Minibinder edits at the surface of a Bacteroidota four helix bundle protein

A tyrosine on one helix marked the binding site on the target, a four helix bundle protein from Bacteroidota. The site also held two phenylalanines, several aliphatic side chains, and a number of lysines and arginines. All structures and outcomes below are model predictions, and none has been checked by experiment.

Target sequence: MDCGHLILSLPTNVVNHAYSAQLIKSSSSVGANYRATRRAKSKADFINKFKIVEEETDESLFFLELIVEFNKEKRDKIAILYKEGEEILKIIVASLKTLRK

Starting 93-residue minibinder: MITGEELVKELFNIAEKIKNGDFSLEEVKELFLKAADKIEDMEEFKKELKNAKSYDEVASAVIEAMAQVSKDWKEGLRSMAGVLEALEKVKKR

The two are predicted to dock like this:
Amino acid sequence: MDCGHLILSLPTNVVNHAYSAQLIKSSSSVGANYRATRRAKSKADFINKFKIVEEETDESLFFLELIVEFNKEKRDKIAILYKEGEEILKIIVASLKTLRK
Amino acid sequence: MITGEELVKELFNIAEKIKNGDFSLEEVKELFLKAADKIEDMEEFKKELKNAKSYDEVASAVIEAMAQVSKDWKEGLRSMAGVLEALEKVKKR
């Protein structure tokens, strides 16, 4: 995710600082937990890591929603990232549905 | 021997092939098993494919394999989406 470039472009203030810290954490965790599936010890462990990816993706979408409310001038850039996150979330949800059958 | 990235591409290509053709469950399993034989240490993937009794179980095995061997996690996810779509389409036939 390219959330780092968005965050570097934001004006420095208390609100942006708080939400950006959370967005960096959740968006980095998406990639990290996906990579952790390579070392899953069982199918159940694999599914649990995908559940974390789902949760962190959804959290990242939430913080993008909060950031856009206070940074309307960045709406177009935020929308690109938001669409990517929605695509990722849909794939993870569909994958989990299949894995659990 | 192929790489993990090459396996991800081959599994996606098999999914596209089965989406556009008429393949039985056993034919689908055989196509994915042939790909699995091209790479080292995919014994769990092969086991799951051999034991799969539905298109959903095949899809589950393929998705897990793709996640484990992909370098680019975004491309891995997109390839998984293609597999899910293909096997859902075949299931409905």

The binder met the target, including that tyrosine, Tyr34, through its fourth and fifth helices and the loop between them. Each mutant was made from the running best and compared with it. Edited residues always belong to the binder, and the residues they touch to the target.

The first mutant was Trp73Tyr/Gly76Trp. Trp73 had packed against the target's Val30, Gly31, Tyr34 and Ile88, while Gly76 grazed Tyr34. The pair was strongly disfavored by the calculation. No reliable binding mode emerged, possibly because tryptophan found no room at position 76.

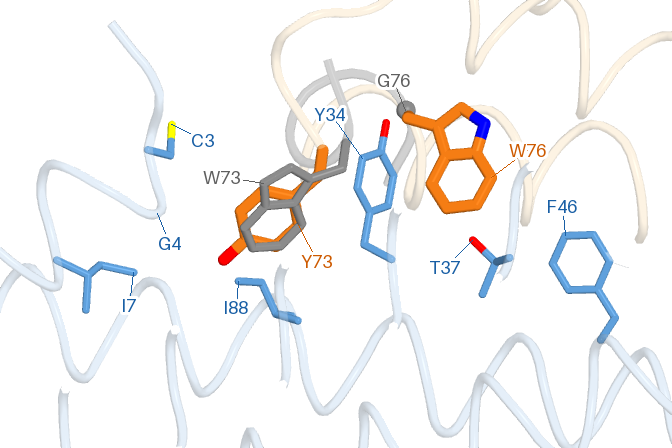
Trp73Tyr/Gly76Trp near target Tyr34, Phe46 and Ile88, with old side chains in gray, new ones in orange and target residues in blue. These views use one predicted model apiece and draw its polar contacts as dashes; the text follows the consensus of the predictions, so the two can differ.

Lys74Leu/Arg78Glu replaced a lysine that touched the target's Met1 and formed a salt bridge with Glu84, and an arginine that brushed Glu84, Glu87 and Ile91. It was a much poorer predicted binder, without a dependable placement. Removing two positive charges and adding a negative one probably suited this acidic patch badly.

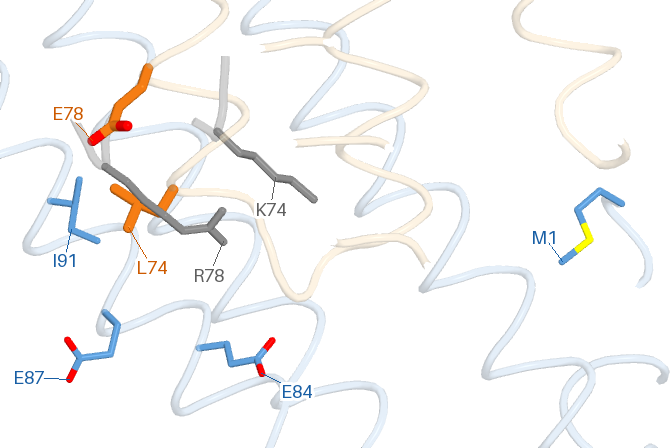
Lys74Leu/Arg78Glu with target Met1, Glu84, Glu87 and Ile91.

Ala59Pro altered a fourth-helix residue that scarcely reached the target's Thr98. It was predicted to destabilize the complex severely, and the binder could not be placed with confidence. Proline lacks the amide hydrogen a helix needs, so it may have distorted this one.

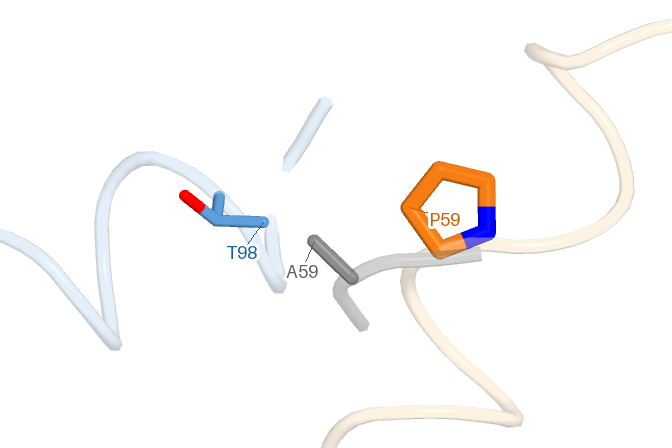
Ala59Pro, laid onto the earlier design's pose, beside target Thr98.

Leu31Glu/Trp73Glu changed a second-helix leucine with no lasting target contact and the tryptophan lying over the target's Tyr34. The calculation favored this mutant, and it became the running best. Glu73 still packed on Tyr34 and formed a salt bridge with Arg35, while Glu31 stayed off the interface. Binder Glu64 also paired with Lys43, though Ser70 lost its hydrogen bond to Tyr34. An acid plausibly suited the basic surroundings, but the two edits were not separated.

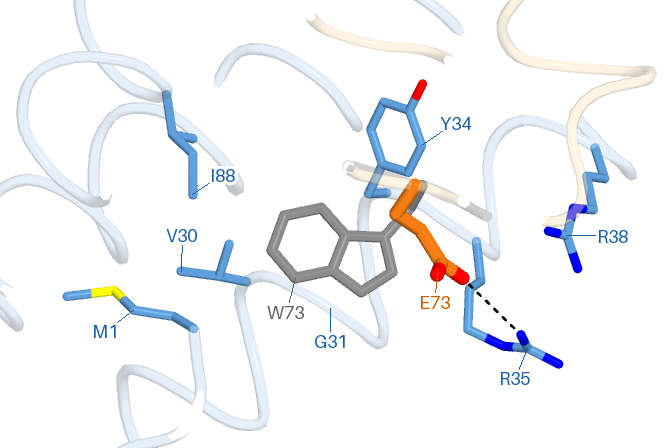
Trp73Glu with target Val30, Gly31, Tyr34, Arg35 and Ile88.

In Glu64Tyr/Ala67Gly/Ala81Gly, the glutamate had contacted the target's Lys43 and Phe46, Ala67 had packed on Phe46 and Phe50, and Ala81 on Ile91. The combination was predicted to stabilize the complex, and all three edits were carried forward. Tyr64 lay against Ser42, Lys43 and Phe46 and hydrogen-bonded to the Lys43 backbone. The Gly67 backbone bonded to Thr37, Gly81 only skimmed Ile91, and binder Ser70 regained its bond to Tyr34. A broad ring beside a residue with no side chain may have let the helix sit closer.

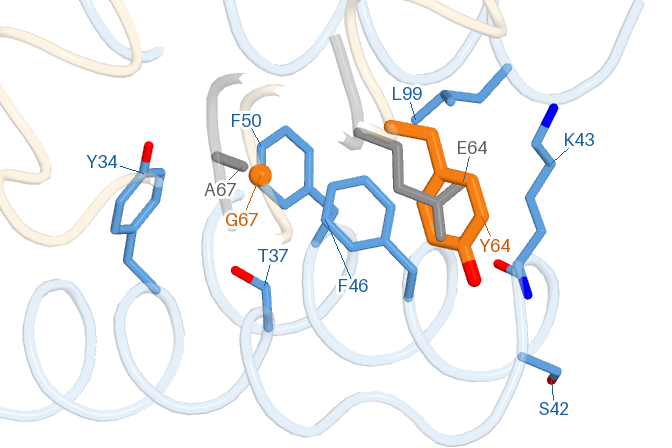
Glu64Tyr/Ala67Gly with target Thr37, Ser42, Lys43, Phe46 and Phe50.

Gly76Leu added a side chain where the binder had only grazed the target's Tyr34. The result was a poorer predicted binder. Leu76 did pack on Tyr34, but binder Ser70 lost its hold on that ring and Gly67 its bond to Thr37. The added bulk apparently displaced more useful contacts.

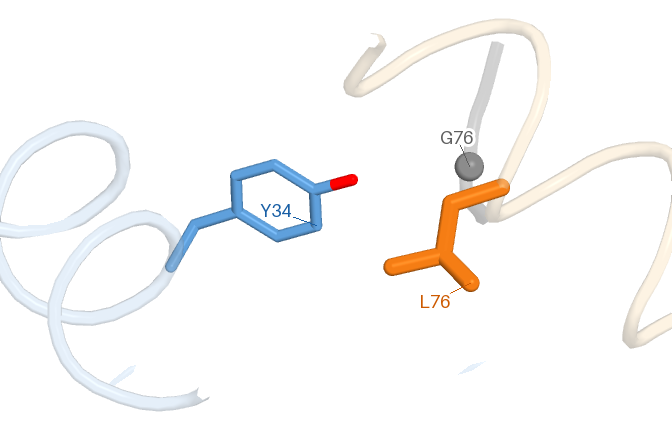
Gly76Leu beside target Tyr34.

Tyr64Glu/Gly67Ala/Glu73Trp restored three starting residues. Tyr64 had covered the target's Ser42, Lys43 and Phe46, Gly67 had bonded to Thr37, and Glu73 by now only packed on Tyr34. The reversal was disfavored by the calculation. Trp73 recovered its broad contacts, but Glu64 and Ala67 packed only on Phe46, and both hydrogen bonds were gone. This supported the three replaced residues as a group without singling one out.

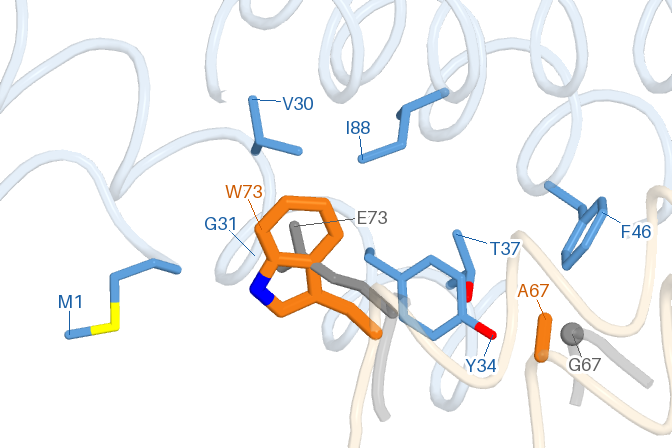
Glu73Trp/Gly67Ala with target Val30, Tyr34, Thr37, Phe46 and Ile88.

Gln68Leu changed a residue in faint contact with the target's Arg38 and Phe46. A better predicted binder resulted and became the running best. Leu68 lightly touched Thr37, Arg38, Ala40 and Phe46, too little to explain the gain, although leucine's preference for helices may have helped.

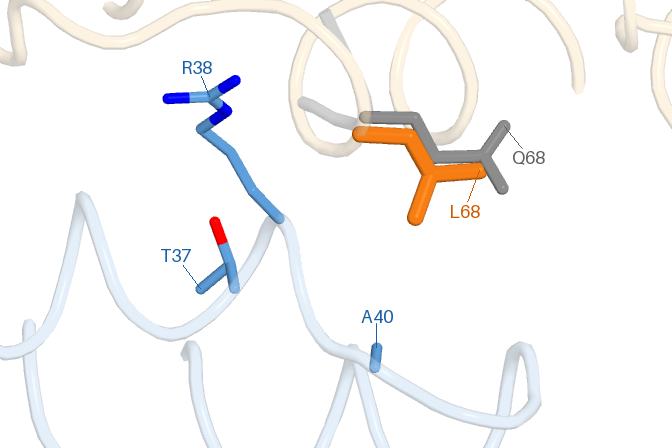
Gln68Leu with target Thr37, Arg38 and Ala40.

Ser70Phe/Asp72Trp/Gly76Val involved three neighbors of the target's Tyr34: Ser70 had hydrogen-bonded to it and packed on it, and the other two barely reached it. The edits were predicted to destabilize the complex greatly. No trustworthy arrangement was found, perhaps because they removed the serine hydroxyl and crowded the tyrosine.

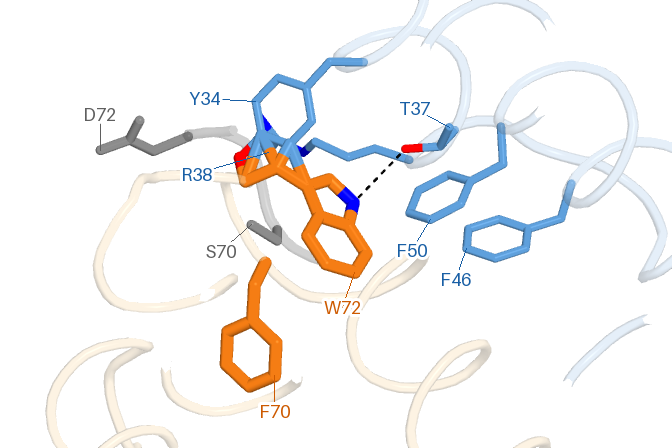
Ser70Phe/Asp72Trp with target Tyr34, Thr37, Arg38, Phe46 and Phe50.

Arg78Gln neutralized a residue that just reached the target's Ile91. Predicted binding was essentially unchanged, and the edit was not kept. Gln78 made the same faint contact, suggesting that this positive charge was dispensable.

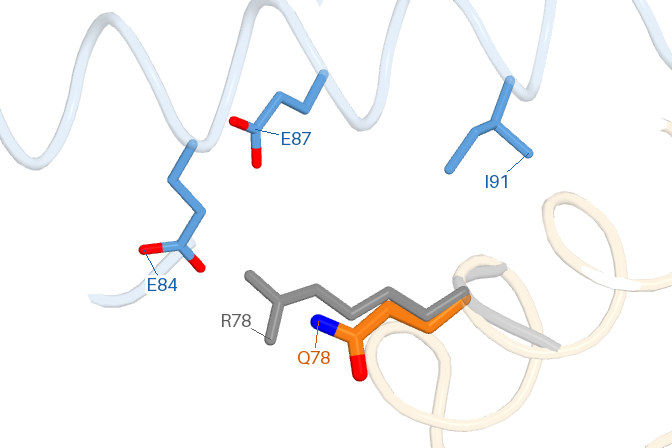
Arg78Gln with target Glu84, Glu87 and Ile91.

Glu48Asn replaced a third-helix glutamate that formed a salt bridge with the target's Lys43. The calculation was indifferent, so Glu48 stayed. Asn48 made no persistent contact, implying that the bridge contributed little.

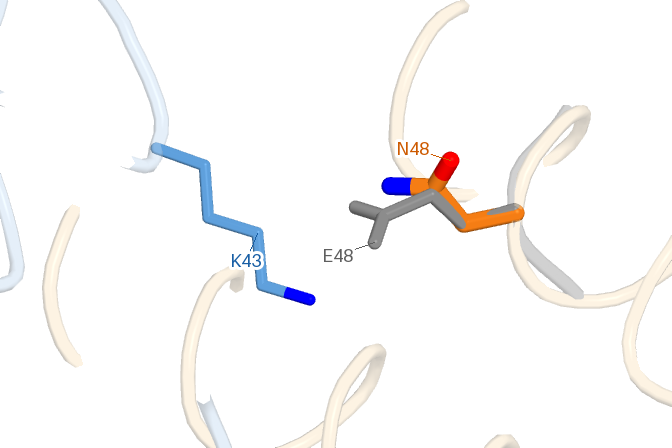
Glu48Asn beside target Lys43.

In Ala61Glu/Gly67Val/Leu84Val, Ala61 had brushed the target's Lys43, Gly67 had bonded to Thr37, and Leu84 had packed on Ala94, Ser95 and Thr98. This was a far poorer predicted binder. Glu61 gained a salt bridge with Lys43, and Val67 packed on Thr37, Phe46 and Phe50 without the hydrogen bond, while Val84 reached only Ala94. Bulk at 67, shorter reach at 84, or both may have been responsible.

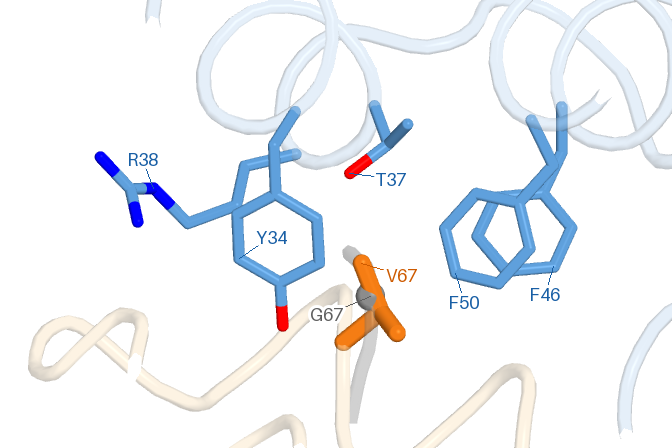
Gly67Val with target Tyr34, Thr37, Arg38, Phe46 and Phe50.

Met66Ile changed a residue that hardly touched the target's Tyr34. It was predicted to stabilize the complex and was carried forward. Ile66 was equally marginal, but binder Tyr64 gained a hydrogen bond to the Ser42 backbone, Lys71 packed on Arg35, and Leu77 reached Ile88. The benefit was probably indirect, through a small adjustment of the binder's own packing.

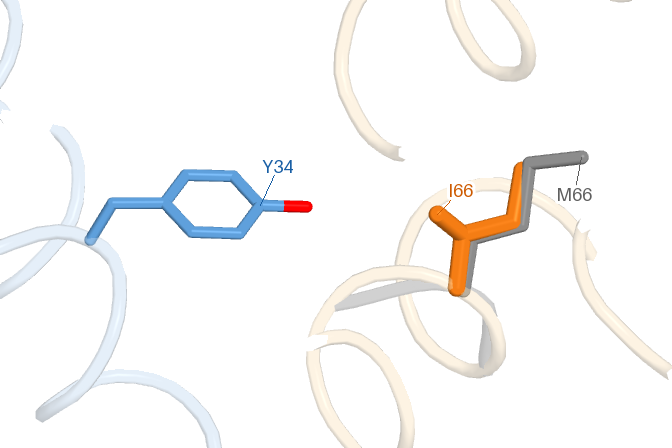
Met66Ile beside target Tyr34.

Ser60Thr/Leu77Ile replaced a serine that bonded to the target's Lys43 and touched Thr98, and a leucine set among Tyr34, Phe50, Ile88, Ile91 and Ile92. Predicted binding stayed about level, and the running best stood. Ile77 kept the same partners, while Thr60 packed on Lys43 and Leu99 and bonded to the Thr98 backbone. Similar chemistry seemed sufficient at both positions.

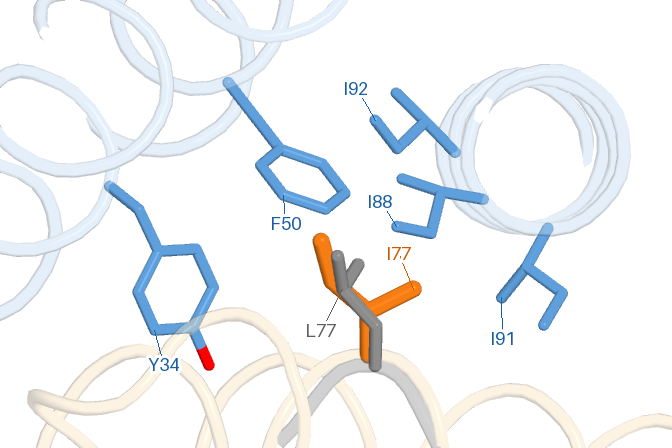
Leu77Ile with target Tyr34, Phe50, Ile88, Ile91 and Ile92.

Ile63Tyr/Leu84Gln altered two residues that packed on the target's Ser95 and Thr98, with Ile63 also touching Leu99 and Leu84 touching Ala94. The calculation showed no clear preference, and neither edit was retained. Tyr63 kept its predecessor's partners, and Gln84 hydrogen-bonded to Ser95 and the Ile91 backbone. On this partly polar surface, hydrogen bonds may have offset lost packing.

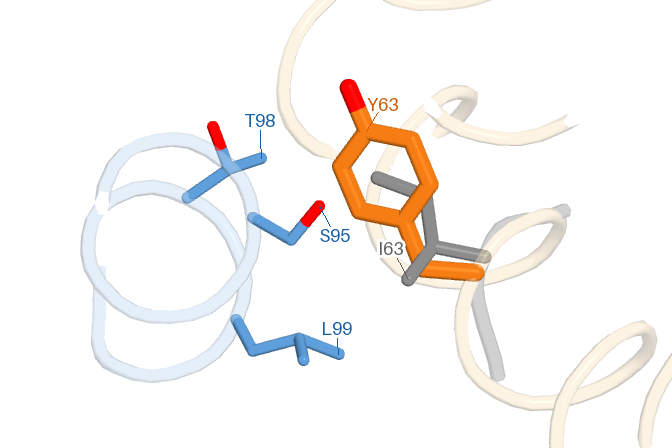
Ile63Tyr with target Ser95, Thr98 and Leu99.

Asp72Leu changed a loop residue that only grazed the target's Tyr34. It was heavily disfavored by the calculation, and no credible complex was obtained. So faint a contact did not explain the loss. The aspartate may have supported the start of the fifth helix or complemented nearby target arginines, either of which would also fit the earlier mutant containing Asp72Trp.

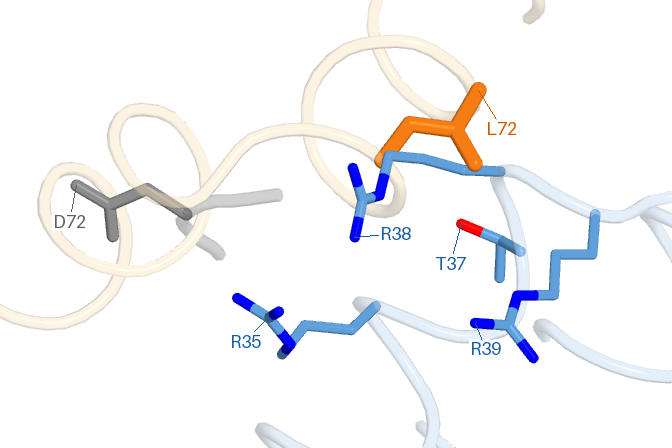
Asp72Leu, laid onto the earlier design's pose, near target Arg35, Thr37, Arg38 and Arg39.

The best design overall carried Leu31Glu/Glu64Tyr/Met66Ile/Ala67Gly/Gln68Leu/Trp73Glu/Ala81Gly. It was a far better predicted binder than the starting design, with a confidently modelled interface.

Final sequence: MITGEELVKELFNIAEKIKNGDFSLEEVKEEFLKAADKIEDMEEFKKELKNAKSYDEVASAVIYAIGLVSKDEKEGLRSMGGVLEALEKVKKR

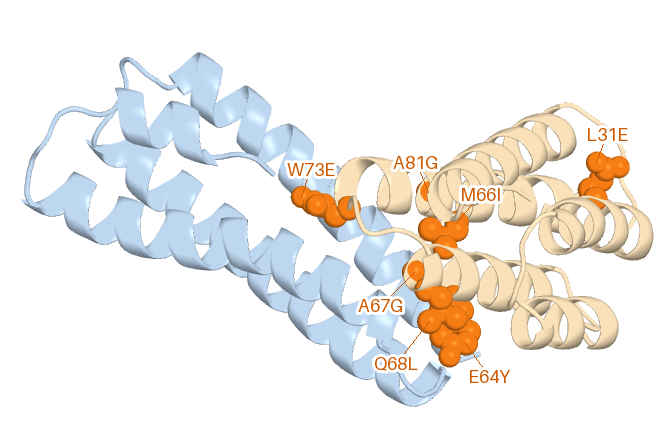
The whole final complex, with the target in pale blue, the binder in pale orange and side chains that differ from the start as orange spheres.

Against this target, the predictions favored a binder that surrounded Tyr34 without crowding it. That meant aliphatic side chains at binder positions 77 and 80 against the target's Tyr34 and Phe50, a hydrogen-bonding serine at 70, and glycine at 76. Binder Tyr64 along the target's Ser42, Lys43 and Phe46, Gly67 against Thr37, and Glu73 near Arg35 were favored as a set. Leucine at 68 and isoleucine at 66 each helped despite little direct contact. Positions 63 and 84 covered the target's Ser95 and Thr98 and together accepted either nonpolar or fairly large polar side chains, while the charges at 48 and 78 were individually optional. The calculation disfavored proline at 59, a hydrophobic replacement for Asp72, added bulk at 76, and the combined change of Lys74 to leucine and Arg78 to glutamate beside the target's acidic patch.